The target is a bacterial DUF1963 domain-containing protein, and the binder is a helical minibinder of 82 residues.

Target sequence: MDEIIKEKSDFLKEKIKEIKEKIVRPCTEFETKNFDYDDENKVSWIGRVFLCKENEVEERPKDDKGETMYPLAQFYLSNLPYIPEALKKFEYITVFMGEDFPEYNEENEGVSKNGDGWLLRTYTKDDVLVKNEYLRDDKFCPKAYPLEAKFHAEDYPVWDGGGLDEDLEIEICDLEEEFDDEVSYYQDIGNDHTYLHKFGGYPSYCQPGLGLEVEKGYNFVFQISSDDVAQYNVVDSGSLMFFYNENEDKWMMYYDFY

Starting binder sequence: MTEEERLKIYERAFKLLYRDAKHEIEGVEFFKEKPGKGPPVDPEPEEIDELMEKYENGELDLLEVIEEIFKKYKDKLLKFLE

The site combines an acidic helix, spanning Glu166 to Glu177, with a set of aromatic residues (Trp159, Tyr185, Tyr186, Tyr195 and Tyr258) and loop aspartates such as Asp160. The starting binder meets it mainly through its first helix. Below, residues numbered up to 82 are the binder's, and all higher numbers are the target's.

All structures and effects come from computational assessment of the interface, not from experiment. Each variant is made from and compared with the parent, meaning the best design up to that point.

## Variant 1: position 35

With p.Pro35Asn, the modelled interface improves, and this variant becomes the parent. Pro35, late in the first helix, rests on target Leu196, whereas Asn35 lies against Tyr195. The binder shifts, bringing its Phe30 against Asp192, His193 and Tyr195 while Phe31 leaves Tyr186 and His193. Removing a rigid proline may let the helix settle more favorably.

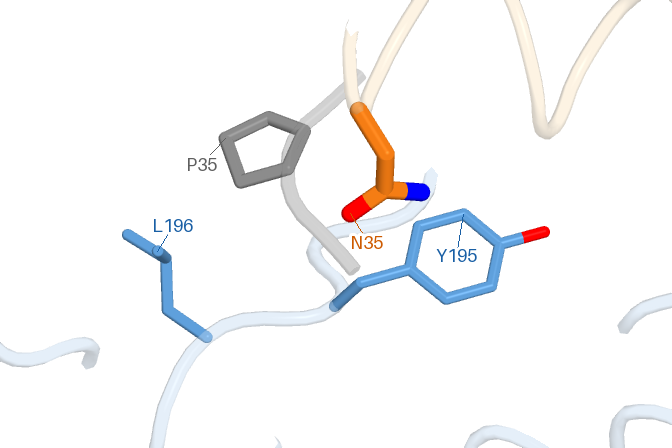
The p.Pro35Asn substitution, with the old side chain gray, the new one orange, and target Tyr195 and Leu196 blue. Each close-up shows one of several predicted models, with close polar atoms joined by dashes; some don't hold up in repeat predictions, and the text doesn't count them.

## Variant 2: positions 20, 23 and 26

The combination p.Asp20Arg + p.His23Phe + p.Glu26Asp is predicted to impair binding severely. In the parent's first helix, Asp20 sits near the like-charged Asp160, His23 hydrogen-bonds to Trp159 and Glu176, and Glu26 leans on Tyr186. The variant cannot be placed reliably. Phenylalanine's inability to form those hydrogen bonds is one possible cause.

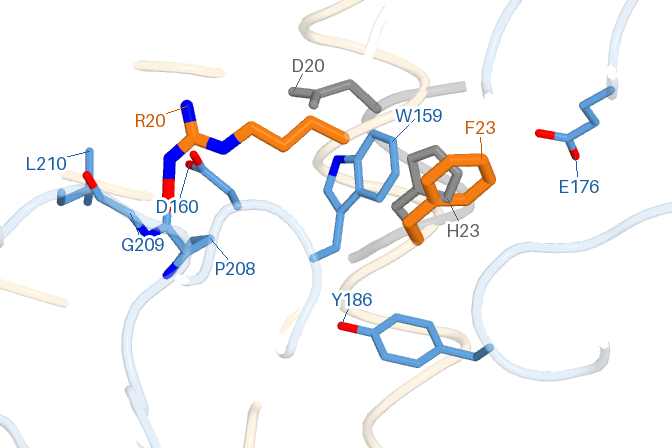
Binder p.Asp20Arg + p.His23Phe, with target residues including Trp159, Asp160 and Glu176.

## Variant 3: positions 23 and 26

The pair p.His23Tyr + p.Glu26Val greatly underperforms in silico, giving no dependable bound model. Tyrosine can hydrogen-bond but may be too large for histidine's place against Trp159 and Glu176. Valine, a poor helix former replacing the glutamate beside Tyr186, could also contribute.

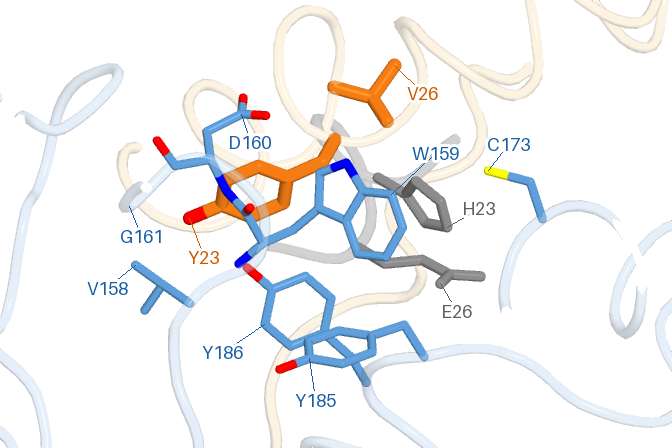
Binder p.His23Tyr + p.Glu26Val overlaid on the parent's pose, with target Trp159, Tyr185 and Tyr186.

## Variant 4: positions 31 and 34

The modelled interface deteriorates with p.Phe31Leu + p.Lys34Tyr. Leu31 keeps the contacts with Tyr195 and Tyr258 but loses Ser237. Tyr34 gives up lysine's salt bridge to Asp192 and lies along Thr194, Tyr195 and Leu196. Binder His23 also loses its hydrogen bond to Trp159. Either substitution could be responsible.

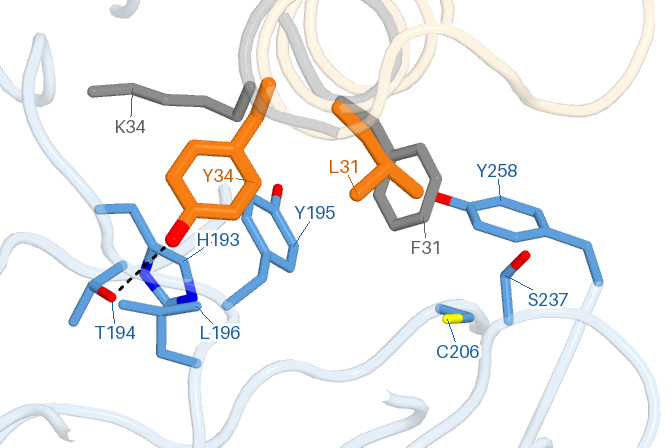
Binder p.Phe31Leu + p.Lys34Tyr, with target Tyr195, Leu196, Ser237 and Tyr258.

## Variant 5: position 34

On its own, p.Lys34Thr leaves predicted binding about unchanged, and the parent stays. Threonine still touches Tyr195, but the Asp192 salt bridge disappears, as does the bond from His23 to Trp159. Both seem dispensable, so their loss probably does not explain variant 4.

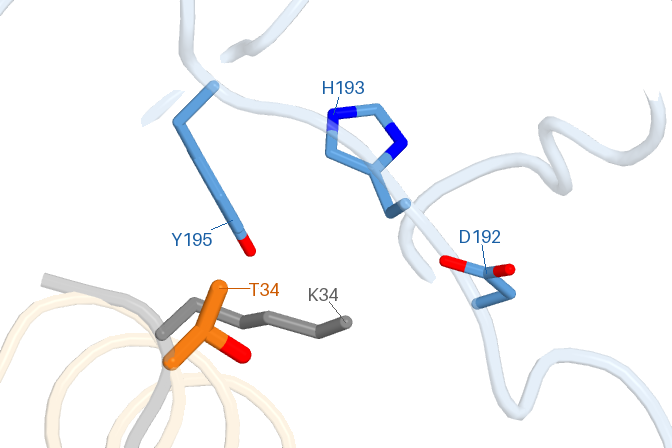
Binder p.Lys34Thr beside target Asp192, His193 and Tyr195.

## Variant 6: positions 23 and 27

Combining p.His23Tyr + p.Gly27Val makes the modelled interface deteriorate sharply, and no reliable pose emerges. Gly27 only grazes Tyr186 in the parent, and there may be little room for a branched side chain. Tyrosine again replaces the histidine bonded to Trp159 and Glu176, so crowding is plausible at either position.

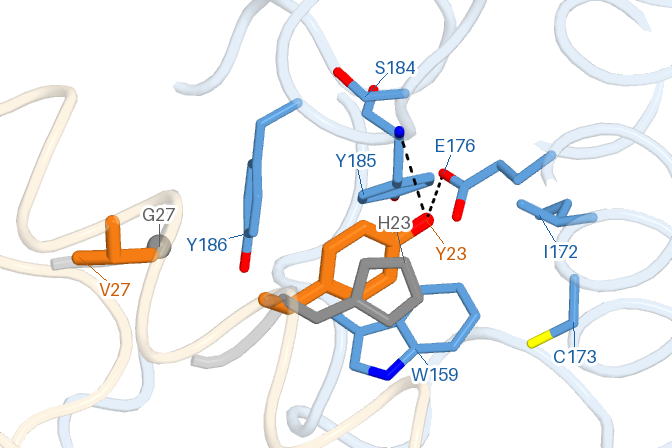
Binder p.His23Tyr + p.Gly27Val, with target Trp159, Glu176 and Tyr186.

## Variant 7: positions 19, 23 and 39

The set p.Arg19Lys + p.His23Tyr + p.Pro39Val underperforms by a wide margin in silico. The parent's Arg19 forms a salt bridge with Asp181 and its loop residue Pro39 rests on Tyr258, but the variant's placement is too uncertain to compare contacts. Every variant so far with phenylalanine or tyrosine at 23 behaves this way, which implicates the larger ring without isolating it.

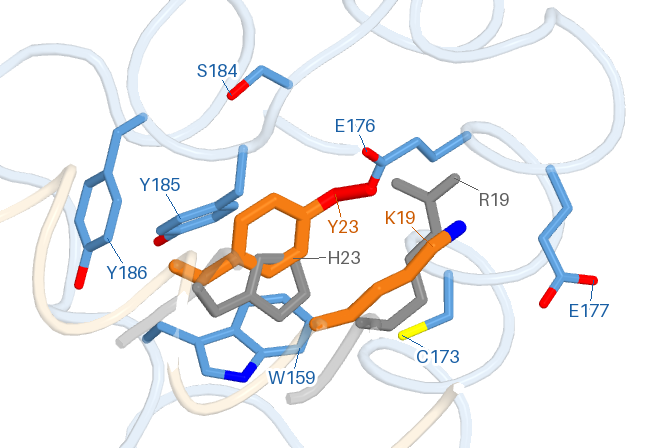
Binder p.Arg19Lys + p.His23Tyr, with target Trp159, Cys173 and Glu176.

## Variant 8: positions 19, 31 and 38

Together, p.Arg19Ile + p.Phe31Gln + p.Gly38Pro are predicted to impair binding. Ile19 lies against the acidic helix but cannot pair with Asp181. Gln31 loses Ser237 and gains a hydrogen bond to Tyr258, while loop position 38 has no lasting contact before or after. The cost could lie in the lost charge, the lost ring or a stiffer loop.

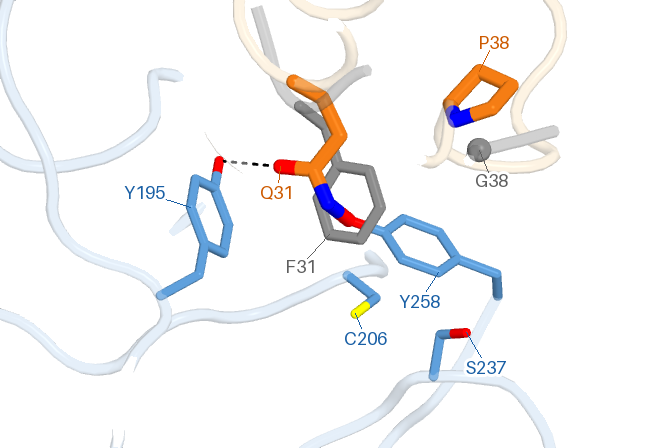
Binder p.Phe31Gln + p.Gly38Pro, with target Tyr195, Ser237 and Tyr258.

## Variant 9: positions 31, 49 and 82

The set p.Phe31Arg + p.Asp49Leu + p.Glu82Arg outperforms the parent in silico, and all three are carried forward. Arg31 keeps the Tyr258 contact, meets Val158, forms a salt bridge with Asp160 and hydrogen-bonds to the backbone of Tyr205. Binder Lys37 also engages Asp236 and Tyr258. Position 49, in the second helix, stays off the target, and the terminal Arg82 just brushes Ile170. Arg31, with a stem for packing and a charged tip, looks like the main contributor, though it is not tested alone.

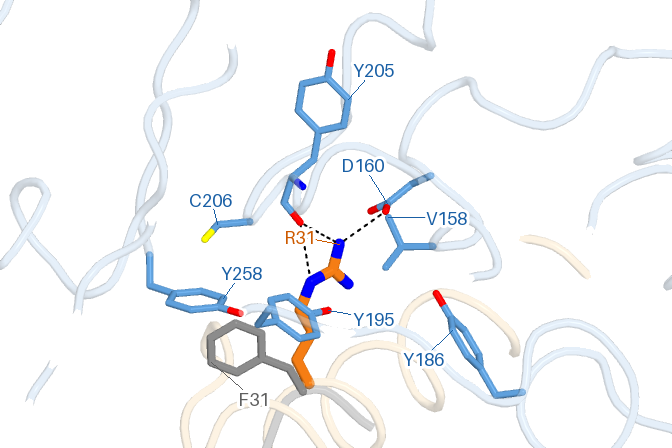
Binder p.Phe31Arg among target Val158, Asp160, Tyr205 and Tyr258.

## Variant 10: positions 23 and 26

The pair p.His23Gln + p.Glu26Ser is predicted to improve binding and joins the parent. Gln23 keeps histidine's contact with Trp159 and hydrogen bond to Glu176, and also reaches Tyr185. Ser26, like the glutamate, scarcely meets Tyr186, and binder Arg19 switches from Asp181 to Asp180. A flexible amide may fit better at 23, and shedding a negative charge may suit this acidic site.

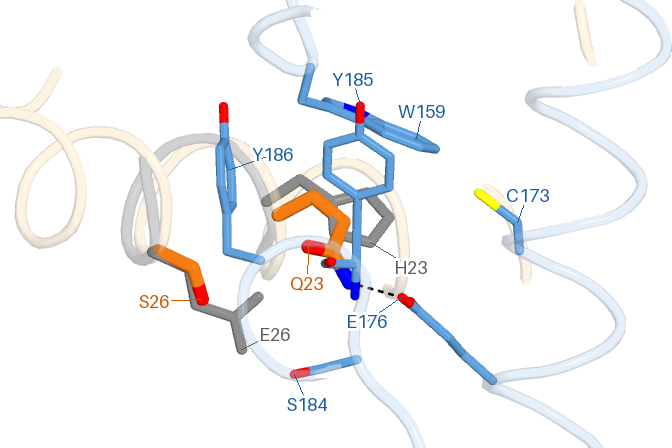
Binder p.His23Gln + p.Glu26Ser, with target Trp159, Glu176, Tyr185 and Tyr186.

## Variant 11: position 23

Under the reversion p.Gln23His, the modelled interface deteriorates. Both residues touch Trp159 and Tyr185 and hydrogen-bond to Glu176, so the contacts do not explain the difference. The single substitution does isolate a predicted preference for glutamine in this parent.

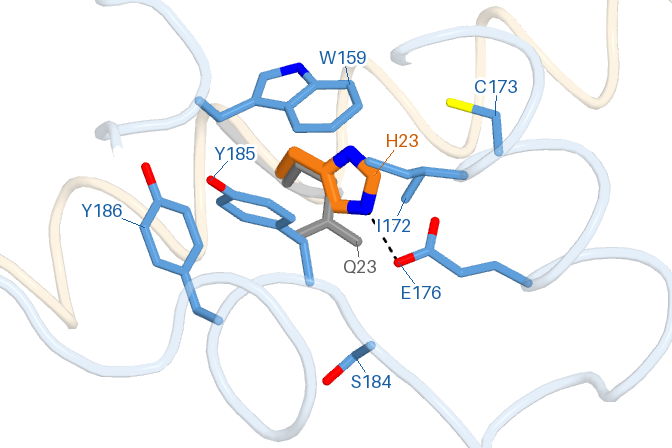
Binder p.Gln23His beside target Trp159, Glu176 and Tyr185.

## Variant 12: positions 19 and 23

With p.Arg19Ile + p.Gln23His, the design roughly matches the parent in silico and is not adopted. His23 keeps glutamine's contacts. Ile19 loses salt bridges to Glu177 and Asp180 yet still covers Cys173, Glu176 and Glu177. Since histidine alone is unfavorable, isoleucine appears to compensate, suggesting that packing matters more than charge at 19.

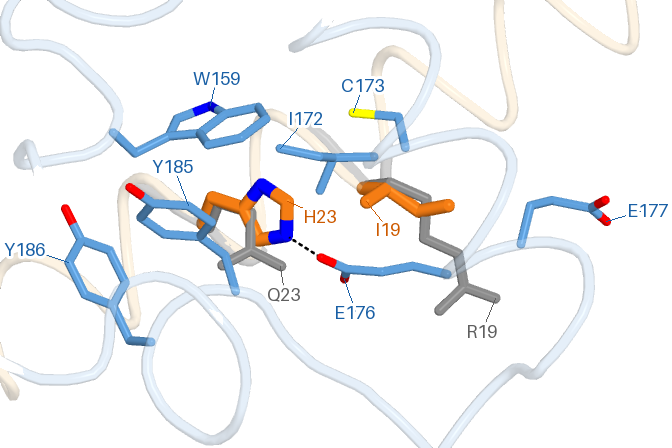
Binder p.Arg19Ile + p.Gln23His, with target Trp159, Cys173, Glu176 and Glu177.

## Variant 13: positions 38 and 82

Introducing p.Gly38Glu + p.Arg82Glu is predicted to impair binding. In this parent, Arg82 forms salt bridges with Glu166 and Asp167, and Gly38 skims Tyr258. Neither glutamate holds a contact, and the backbone of binder Lys37 loses its hydrogen bond to Tyr258. Repulsion from the acidic surface is a likely reason.

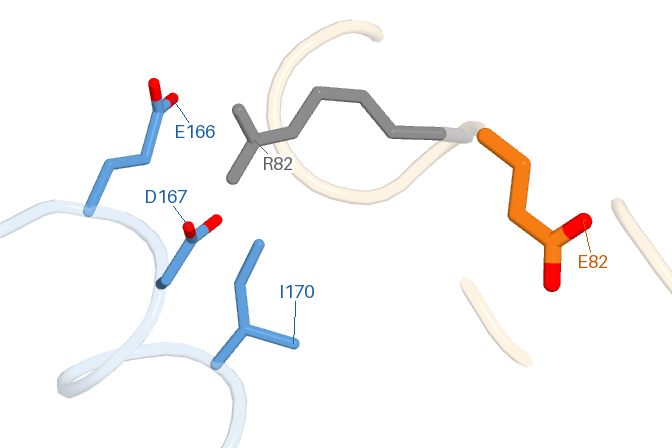
Binder p.Arg82Glu, with target Glu166, Asp167 and Ile170.

## Variant 14: positions 15 and 31

The modelled interface deteriorates greatly with p.Lys15Ser + p.Arg31Leu. Ser15 replaces lysine's packing against Glu177 with a hydrogen bond. Leu31 touches Tyr195 and Tyr258 but loses arginine's links to Val158, Asp160 and the Tyr205 backbone, and binder Glu24 now sits close to the like-charged Asp160. These losses point to position 31, although Ser15 may share the cost.

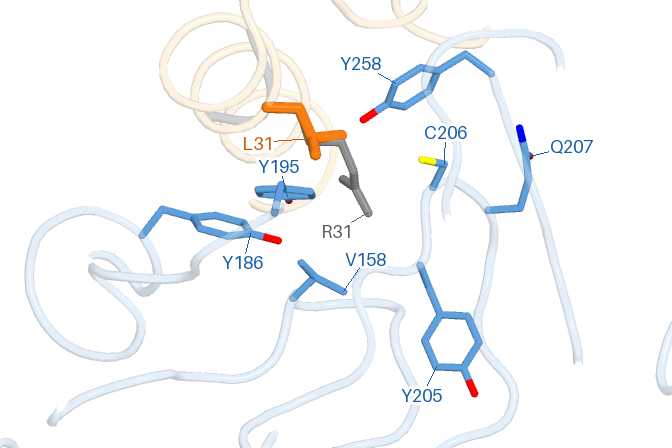
Binder p.Arg31Leu among target Val158, Tyr195, Tyr205 and Tyr258.

## Variant 15: positions 30 and 82

The pair p.Phe30Thr + p.Arg82Lys underperforms in silico. Phe30 spans Tyr186, Asn191, Asp192 and His193, whereas the small threonine reaches only Tyr186. Lys82 pairs with Glu166 but lets go of Asp167. Both substitutions thin the interface, and their effects cannot be separated.

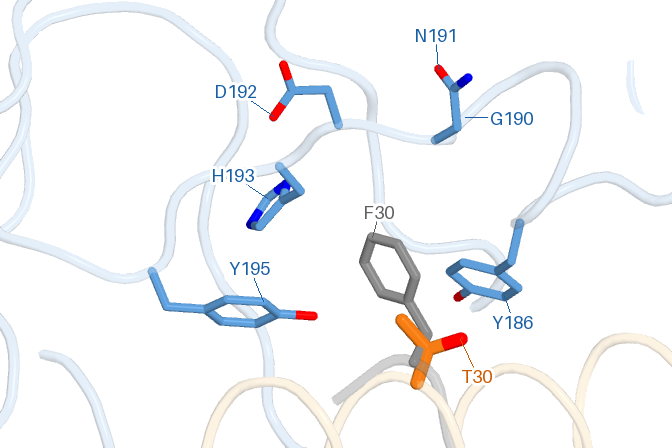
Binder p.Phe30Thr, with target Tyr186, Asn191, Asp192 and His193.

## Variant 16: positions 20, 30 and 37

Predicted binding holds about level with p.Asp20Asn + p.Phe30Tyr + p.Lys37Leu, so the parent is retained. Asn20 preserves the hydrogen bond to Trp159. Tyr30 stays on Tyr186 and trades its other packing for a hydrogen bond to the His193 backbone. Leu37 still touches Tyr258, without the backbone bond to it or the Asp236 salt bridge. Those links may be minor, or offset by the gains.

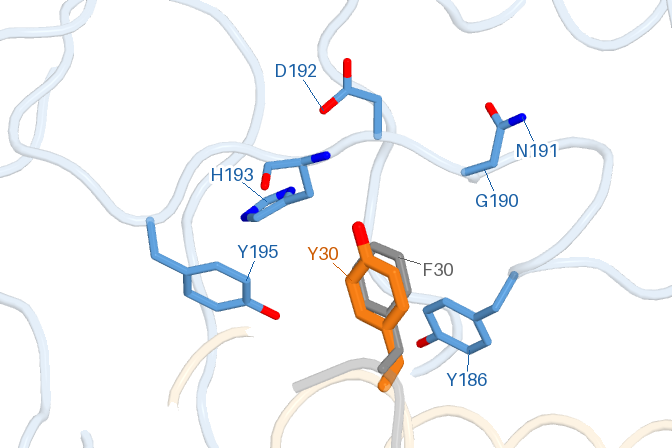
Binder p.Phe30Tyr beside target Tyr186, Asn191 and His193.

## Variant 17: positions 30, 38 and 82

In silico, p.Phe30Asn + p.Gly38Ser + p.Arg82Asp underperforms the parent. Asn30 retains only Tyr186, Asp82 loses the salt bridges to Glu166 and Asp167, and Ser38 remains at the edge of Tyr258. Binder Arg31 and Lys37 also lose contacts. The result is consistent with a preference for a ring at 30 and a positive charge at 82.

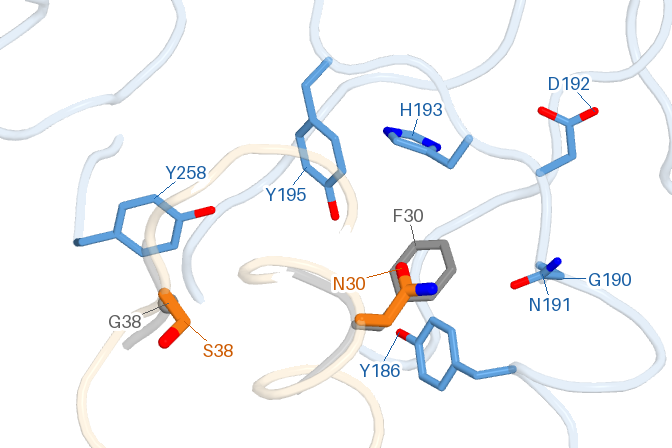
Binder p.Phe30Asn + p.Gly38Ser, with target Tyr186, His193 and Tyr258.

## Variant 18: position 38

The substitution p.Gly38Ala makes no clear difference to the modelled interface and is not kept. Alanine, like glycine, has only a glancing contact with Tyr258, so the loop seems to accept a methyl group without benefiting from it.

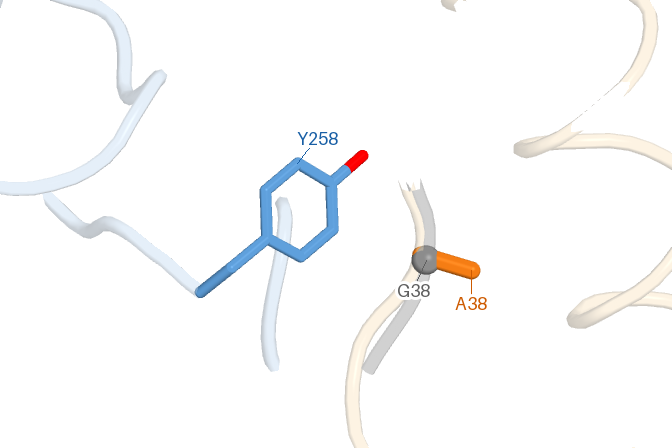
Binder p.Gly38Ala near target Tyr258.

## What the predictions favor

The best design is variant 10, which far outperforms the start in silico and has a confidently predicted interface. It carries p.His23Gln + p.Glu26Ser + p.Phe31Arg + p.Pro35Asn + p.Asp49Leu + p.Glu82Arg.

Final binder sequence: MTEEERLKIYERAFKLLYRDAKQEISGVEFRKEKNGKGPPVDPEPEEILELMEKYENGELDLLEVIEEIFKKYKDKLLKFLR

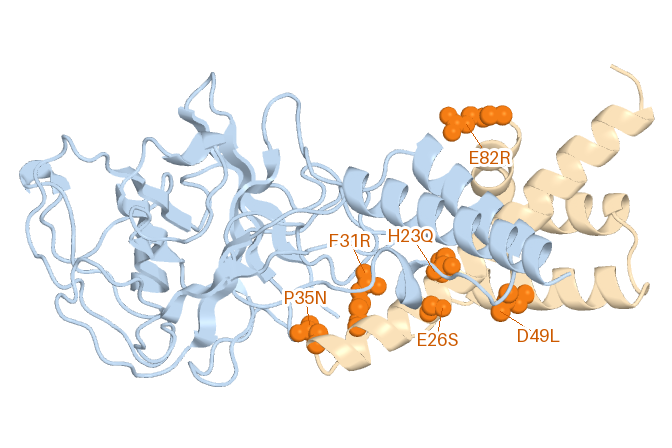
The final complex, with the target pale blue, the binder pale orange and side chains that differ from the start as orange spheres.

The predictions favor a binder whose first helix combines positive charge with close packing against the target's aromatics. Position 23 does best with glutamine, slim and polar, against Trp159, Glu176 and Tyr185. Position 30 suits phenylalanine or tyrosine on Tyr186 and the adjoining loop. Position 31 favors arginine, which reaches Asp160 and the Tyr205 backbone, and position 35 prefers asparagine to proline. Along the target's acidic helix, binder Arg12, Lys79 and Arg82 supply salt bridges, while Leu16 and Arg19 provide packing.

There appears to be latitude at binder positions 19, 34 and 37, and for asparagine at 20 or alanine at 38. The predictions argue against phenylalanine or tyrosine at 23, small polar residues at 30, leucine at 31 and acidic residues at 82, though each of these cautions rests on variants with several substitutions.